User: The target is a stress responsive alpha-beta barrel from Rhodobacterales.

Target sequence: MILHCVFCNFSDEARAVEQHAVLSELRDFALSIRRCMSAEFGPNRDFEQKTQDYSYGFVLQFKDKDALDEYAKHPTHMALAARLVDLCVGGADSILVYDLEVED

Starting antibody Fv, with heavy (HC) and light (LC) chains each numbered sequentially: VH: QVQLVQSGAEVKKPGASVKVSCKASGYTFTFYAIHWVRQAPGQGLEWMGYIFPTLNLDKYAQNFQDRVTMTRDTSISTAYMELSRLRSDDTAVYYCARRDNDASKKLDSYWGQGTTVTVSS VL: DIVMSQSPSSLSASVGDRVTITCKSSQSVRHSRSGRNMFAWYQQKPGKSPKLLIYWGNKLQSGVPDRFSGSGSGTDFTLTISSLQPEDFATYYCQQWLRSWTFGQGTKLEIK

Folding the sequences together gives this model.
Amino acid sequence: MILHCVFCNFSDEARAVEQHAVLSELRDFALSIRRCMSAEFGPNRDFEQKTQDYSYGFVLQFKDKDALDEYAKHPTHMALAARLVDLCVGGADSILVYDLEVED
Amino acid sequence: QVQLVQSGAEVKKPGASVKVSCKASGYTFTFYAIHWVRQAPGQGLEWMGYIFPTLNLDKYAQNFQDRVTMTRDTSISTAYMELSRLRSDDTAVYYCARRDNDASKKLDSYWGQGTTVTVSS
Amino acid sequence: DIVMSQSPSSLSASVGDRVTITCKSSQSVRHSRSGRNMFAWYQQKPGKSPKLLIYWGNKLQSGVPDRFSGSGSGTDFTLTISSLQPEDFATYYCQQWLRSWTFGQGTKLEIK
Repeated sequence: MILHCVFCNFSDEARAVEQHAVLSELRDFALSIRRCMSAEFGPNRDFEQKTQDYSYGFVLQFKDKDALDEYAKHPTHMALAARLVDLCVGGADSILVYDLEVED
Repeated sequence: QVQLVQSGAEVKKPGASVKVSCKASGYTFTFYAIHWVRQAPGQGLEWMGYIFPTLNLDKYAQNFQDRVTMTRDTSISTAYMELSRLRSDDTAVYYCARRDNDASKKLDSYWGQGTTVTVSS
Repeated sequence: DIVMSQSPSSLSASVGDRVTITCKSSQSVRHSRSGRNMFAWYQQKPGKSPKLLIYWGNKLQSGVPDRFSGSGSGTDFTLTISSLQPEDFATYYCQQWLRSWTFGQGTKLEIK
């Protein structure tokens, strides 16, 4: 299992409606991938006050790396990721990604 | 240590294309965007765009949208910038650059050594 | 696009002088959630790549002498060199990275 964890530093100009729209569409697209097992997104509550720069994140669960690659290469993902990155401070420079290998 | 090593100088005629390479080492290549910046003789720094390998994204500055293509080969940790339909005013030093994520407690900036591209008849 | 305007375009000074260079952005480069300014100062010498001096408007990069300092917030930023050294004669650029990257036009600092 691969957890594809993506964290975003949304700009002040990024409207809450558009943030939610792009994340909802990313979730819905990820879940359409055959071996995507789950997709969640939400605000960073930052309870320990360590990551206040990152306001939102999402976690996608893929069966294996091949499923993640199918997702990543898909034109629909590339269009949605471009929209997401345009909402972020410094574009891609404020995107943090963790790909965690976890037990099934 | 992070290093960005660029391909050598190029001399081109107007109308040709140039492809500059930027080989990265000392970090996980796919985790960071590679930006391209050029500098004409005696002029300032001009951002051209970036590629972000992890999300398979590219973004180009409006002035270059029609003529630039940025690609990568992750198997050799190398980014490429191709500029087509060259003009004499494309004569410049072309840099690749990487910056730390904004989540970092310290930000470092890393630049290639630059590639001189000369466009002349 | 966020336009960055530096002043002055060029400056002549002597070793030991205190100099200031200013940069104004067309829009605020402050990110309110983080409280950080997405703003940097670079030094560039002839034939060399730009070198980062200051990030977040006021944080000194590792290995940069403490005679360099940055101040300002939002739209107005200042680079100060408290006592010029021979190696400080270079061109200086401001940069924002809040949206894309844009650079000021540069300030060339020359020996008087």

Reply: All structures and binding outcomes here are computed, and none is measured.

User: What does HC Arg99Asn do as the first step?

Reply: It is expected to reduce affinity, so the starting design remains the incumbent. The arginine, in CDR-H3, rests against target Asp93, whereas the asparagine cannot be placed reliably. A long, positive side chain probably suits that acidic neighbour better.

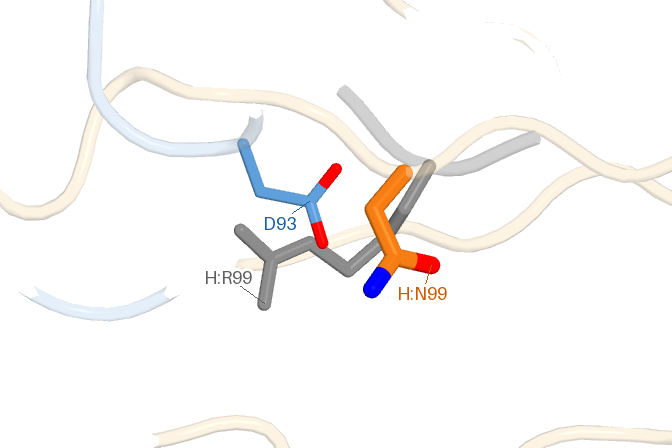
HC Arg99Asn beside target Asp93, with the old side chain gray, the new one orange and the target blue. Dashes in these pictures mark polar contacts in a single prediction; some don't hold up in repeat predictions, and the text doesn't count them.

User: How does LC Leu98Tyr fare?

Reply: Predicted affinity increases, and this becomes the incumbent. In CDR-L3, both residues contact target Val89 and form a backbone hydrogen bond with Gly90. Tyrosine also lies against target Ser11 and Glu13, hydrogen bonding to Glu13 and the Asp12 backbone. Its ring and hydroxyl seem well matched to this polar loop.

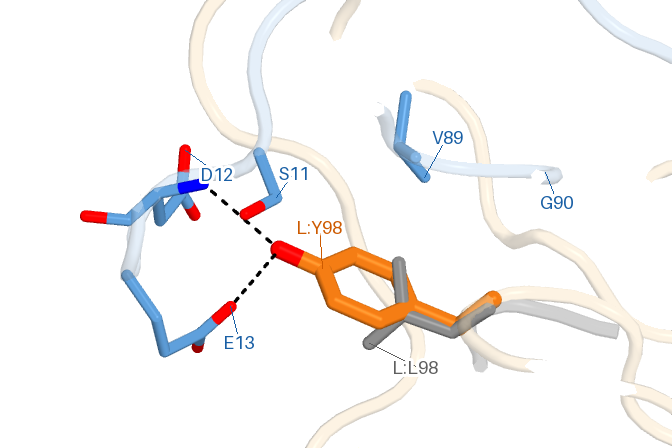
LC Leu98Tyr with target Ser11, Asp12, Glu13, Val89 and Gly90.

User: What about HC Tyr50Val + LC Arg33Leu?

Reply: The pair is disfavored by the calculation and dropped. HC Val50 keeps the CDR-H2 contact with target Ala92. In CDR-L1, LC Leu33 loses arginine's hydrogen bonds to the target Asn44 and Tyr54 backbones and only grazes the surface. Neighbouring bonds to target Asp12 also vanish. These polar losses may explain the result, though neither replacement is isolated.

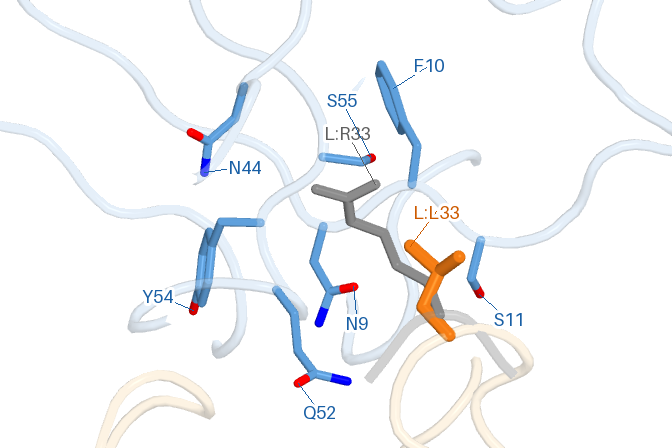
LC Arg33Leu with target Asn44, Gln52, Tyr54 and Ser55.

User: And HC Phe31Gln + HC Asp102Leu?

Reply: This step is predicted to be advantageous, and both are carried forward. In CDR-H1, phenylalanine has no stable partner, while glutamine touches target Val97 and hydrogen bonds to its backbone. In CDR-H3, aspartate only skims the target, but leucine settles against target Asn9, Asp53, Tyr54 and Ser94, its backbone bonding to Tyr54. Removing a negative charge near target aspartates may also help, but the credit belongs to the pair.

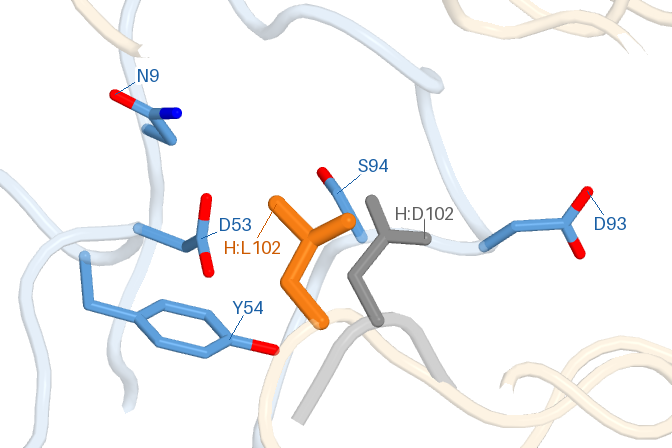
HC Asp102Leu with target Asn9, Asp53, Tyr54, Asp93 and Ser94.

User: What happens with HC Leu102Gly + LC Arg36Lys?

Reply: Predicted affinity decreases, so the incumbent stays. LC Lys36 preserves the CDR-L1 salt bridge to target Asp53. HC Gly102 retains the backbone bond to target Tyr54 but gives up all of leucine's packing, making it the likelier cause.

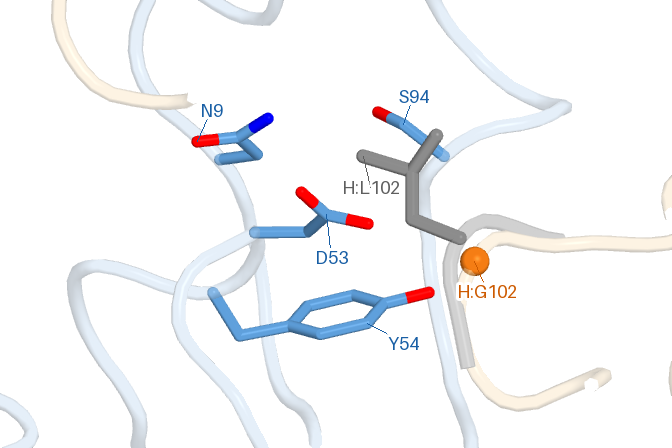
HC Leu102Gly with target Asn9, Asp53, Tyr54 and Ser94.

User: How does HC Leu55Arg compare?

Reply: It is inferior by the score and set aside. This CDR-H2 leucine brushes target His77, Ala81, Val85 and Ile95. Arginine leans on His77, but HC Leu57 loses target Val85, and HC Leu102 loses its bond to target Tyr54, despite gains elsewhere in CDR-H3. A long, charged group may fit this largely nonpolar patch poorly.

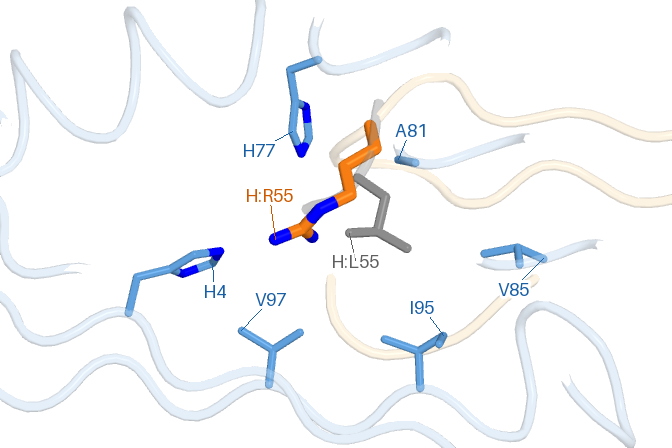
HC Leu55Arg with target His77, Ala81, Val85 and Ile95.

User: What about its neighbour, HC Thr54Ala?

Reply: This replacement is expected to enhance affinity and joins the incumbent. Alanine contacts target Val97 as threonine does, and HC Leu55 now reaches that valine too. The smaller, nonpolar side chain may let CDR-H2 sit more snugly against the strand.

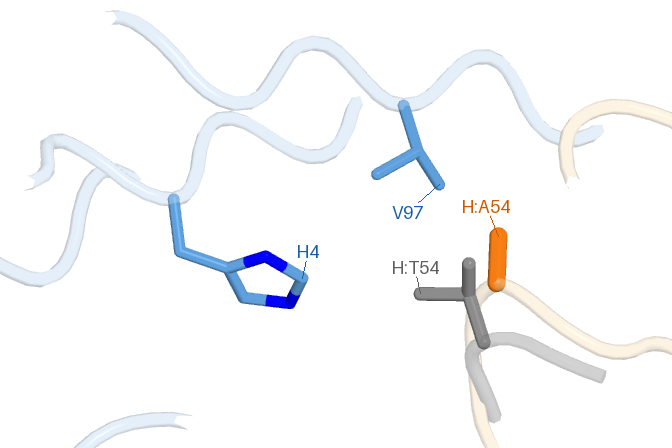
HC Thr54Ala with target His4 and Val97.

User: And HC His35Asn?

Reply: It is predicted to be tolerated, with no clear gain, so histidine stays. Asparagine loses histidine's packing against target Asp93 but keeps the hydrogen bond, suggesting that a compact donor is enough at this CDR-H1 position.

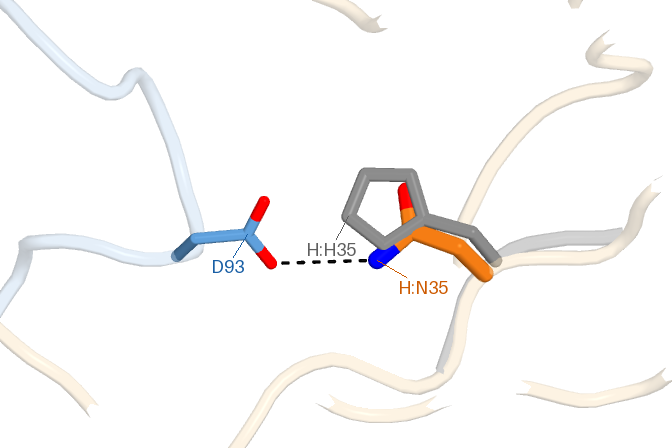
HC His35Asn with target Asp93.

User: What does LC Trp101Asn do?

Reply: Predicted affinity is essentially unchanged, and the incumbent stands. The CDR-L3 tryptophan hydrogen bonds to target Asp93, while asparagine finds no lasting contact. HC Arg99 gains a salt bridge to that aspartate, which may compensate.

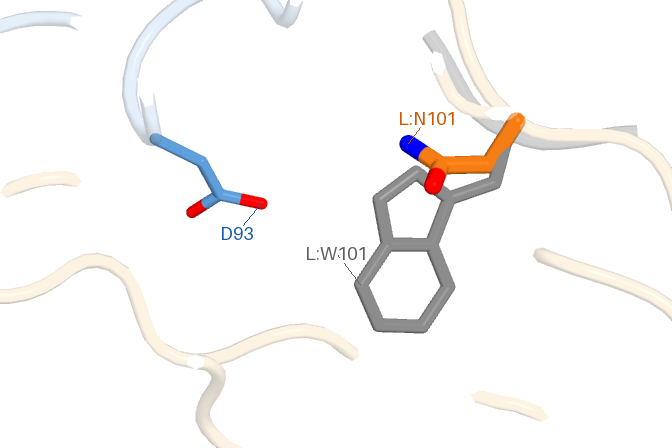
LC Trp101Asn with target Asp93.

User: How about HC Phe52Leu?

Reply: It is about level by the score and is not adopted. Phenylalanine in CDR-H2 covers target Ala92 and Ile95. Leucine holds only Ala92, which HC Ala33 now touches too, so the aromatic ring appears dispensable here.

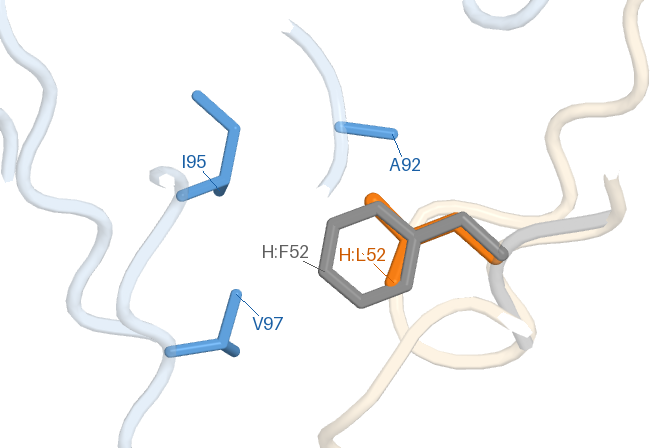
HC Phe52Leu with target Ala92, Ile95 and Val97.

User: What comes of HC Leu55Val?

Reply: The replacement is predicted to be damaging, so leucine remains. Valine trades leucine's contact with target Val97 for one with His77. Since arginine also reaches His77 and is disfavored, this position may need leucine's particular length and shape as well as its nonpolar character.

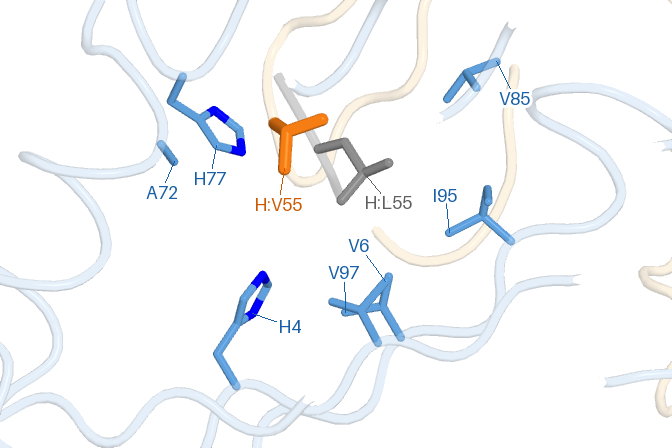
HC Leu55Val with target His77, Ile95 and Val97.

User: And HC Asn101Thr?

Reply: The calculation has no real preference, and asparagine is retained. It sits against target Ser94, whereas threonine only skirts target Tyr54, Asp93, Ile95 and Leu96. That CDR-H3 contact seems to contribute little in this incumbent.

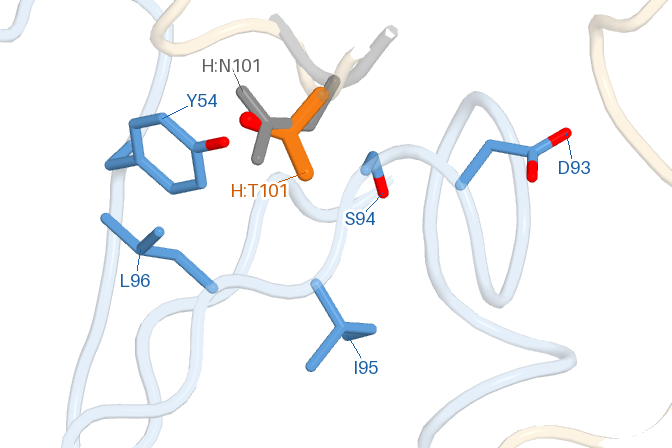
HC Asn101Thr with target Tyr54, Asp93, Ser94, Ile95 and Leu96.

User: What is the result of LC Arg30Tyr + LC Trp97Phe?

Reply: The pair is favored by the calculation and becomes the incumbent. Either residue at LC 30, in CDR-L1, merely brushes target Asp12. In CDR-L3, tryptophan presses on target Gly90 and Asp93, while phenylalanine hardly reaches Gly90, so the local contacts do not explain the gain. Elsewhere some packing is lost, but HC Tyr50 gains a hydrogen bond to the target backbone at Ala92, as does HC Asn101 at Asp93 and Ile95. The benefit may be indirect, and cannot be assigned to either replacement.

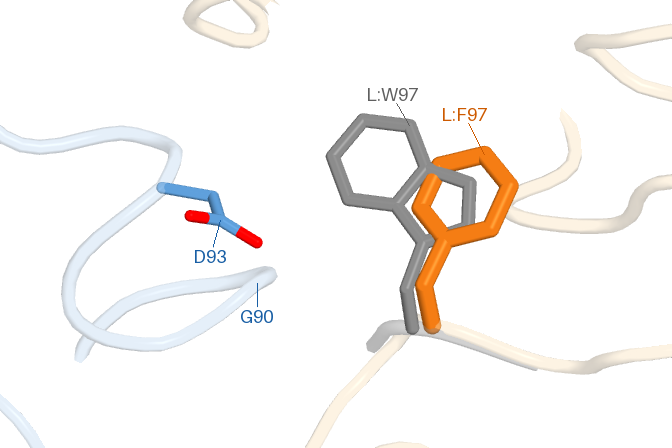
LC Trp97Phe with target Gly90 and Asp93.

User: How does HC His35Arg + HC Ala54Tyr fare?

Reply: Predicted affinity decreases sharply, and neither is kept. HC Arg35 turns a hydrogen bond with target Asp93 into a salt bridge. HC Tyr54 keeps the target Val97 contact and adds hydrogen bonds to target His4 and Asp99. However, HC Tyr50 loses its hold on target Ala92, and HC Phe52 loses target Ile95. One or both bulky residues may displace their neighbours, costing more than the new bonds return.

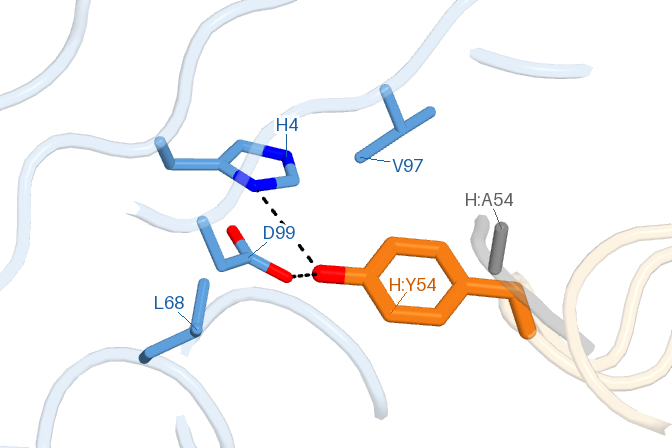
HC Ala54Tyr with target His4, Leu68, Val97 and Asp99.

User: What about HC Leu102Lys + LC Arg33Lys?

Reply: Together they are expected to reduce affinity, leaving the incumbent in place. HC Lys102 contacts target Ser94 and Leu96 and bonds to the Ile95 backbone, but leucine's packing and backbone bond with target Asp93 disappear. LC Lys33 loses arginine's bond to the target Gln52 backbone and its close fit against Asp53 and Ser55. Charge alone does not seem to preserve arginine's contacts, though either replacement could be responsible.

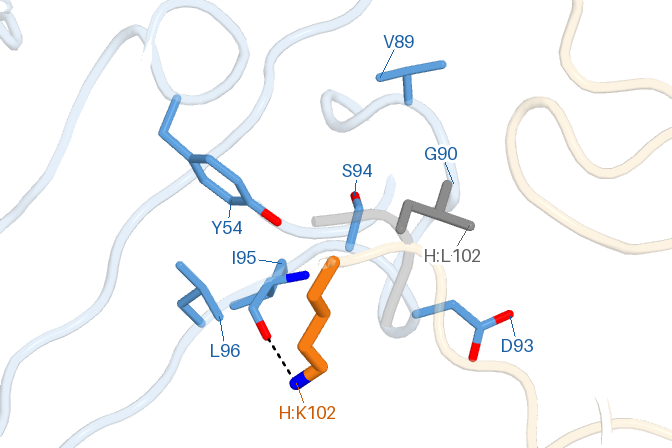
HC Leu102Lys with target Asp93, Ser94, Ile95 and Leu96.

User: And HC Phe52Met + HC Asn56Ile?

Reply: This CDR-H2 pair is inferior by the score and is not carried forward. Methionine keeps target Ala92 but loses Ile95, and isoleucine cannot make asparagine's hydrogen bond to the target Ala72 backbone. Because HC Phe52Leu tolerates the same packing loss, the missing bond is the more plausible cause.

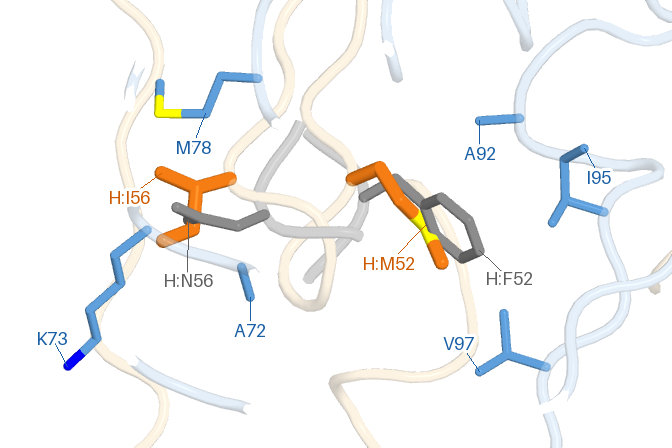
HC Phe52Met + HC Asn56Ile with target Ala72, Lys73, Met78, Ala92 and Ile95.

User: Which design ranks highest overall?

Reply: The incumbent carrying HC Phe31Gln + HC Thr54Ala + HC Asp102Leu + LC Arg30Tyr + LC Trp97Phe + LC Leu98Tyr. It is far superior to the start by the score, and its interface is confidently predicted.

Its sequence: VH: QVQLVQSGAEVKKPGASVKVSCKASGYTFTQYAIHWVRQAPGQGLEWMGYIFPALNLDKYAQNFQDRVTMTRDTSISTAYMELSRLRSDDTAVYYCARRDNLASKKLDSYWGQGTTVTVSS VL: DIVMSQSPSSLSASVGDRVTITCKSSQSVYHSRSGRNMFAWYQQKPGKSPKLLIYWGNKLQSGVPDRFSGSGSGTDFTLTISSLQPEDFATYYCQQFYRSWTFGQGTKLEIK

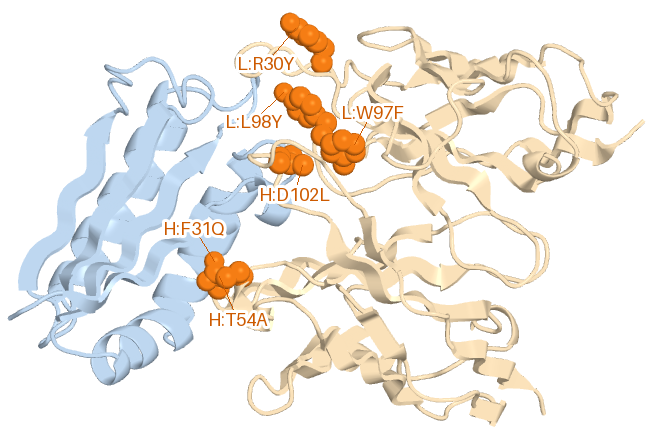
The final complex, with the target pale blue, the binder pale orange and side chains that differ from the start as orange spheres.

User: What does this target want from a binder?

Reply: The predictions favor close packing and backbone hydrogen bonds along target Val89 to Val97. That means a small residue at HC 54, leucine at HC 55, phenylalanine or leucine at HC 52, and a compact donor at HC 35 for target Asp93. HC Tyr50 and HC Asn101 supply bonds to the target backbone. On the neighbouring target helix, HC Leu57 covers Ala81, Ala82 and Val85 while HC Lys59 pairs with Asp86, though neither position is varied.

Tyrosine is favored at LC 98, linking target Val89 and Gly90 to Ser11 through Glu13, alongside LC His31 and LC Ser32. Paired steps suggest, less firmly, leucine at HC 102, glutamine at HC 31, asparagine at HC 56 and arginine at LC 33.

The predictions disfavor asparagine at HC 99, arginine or valine at HC 55 and, most strongly, bulky residues at HC 35 and HC 54 together.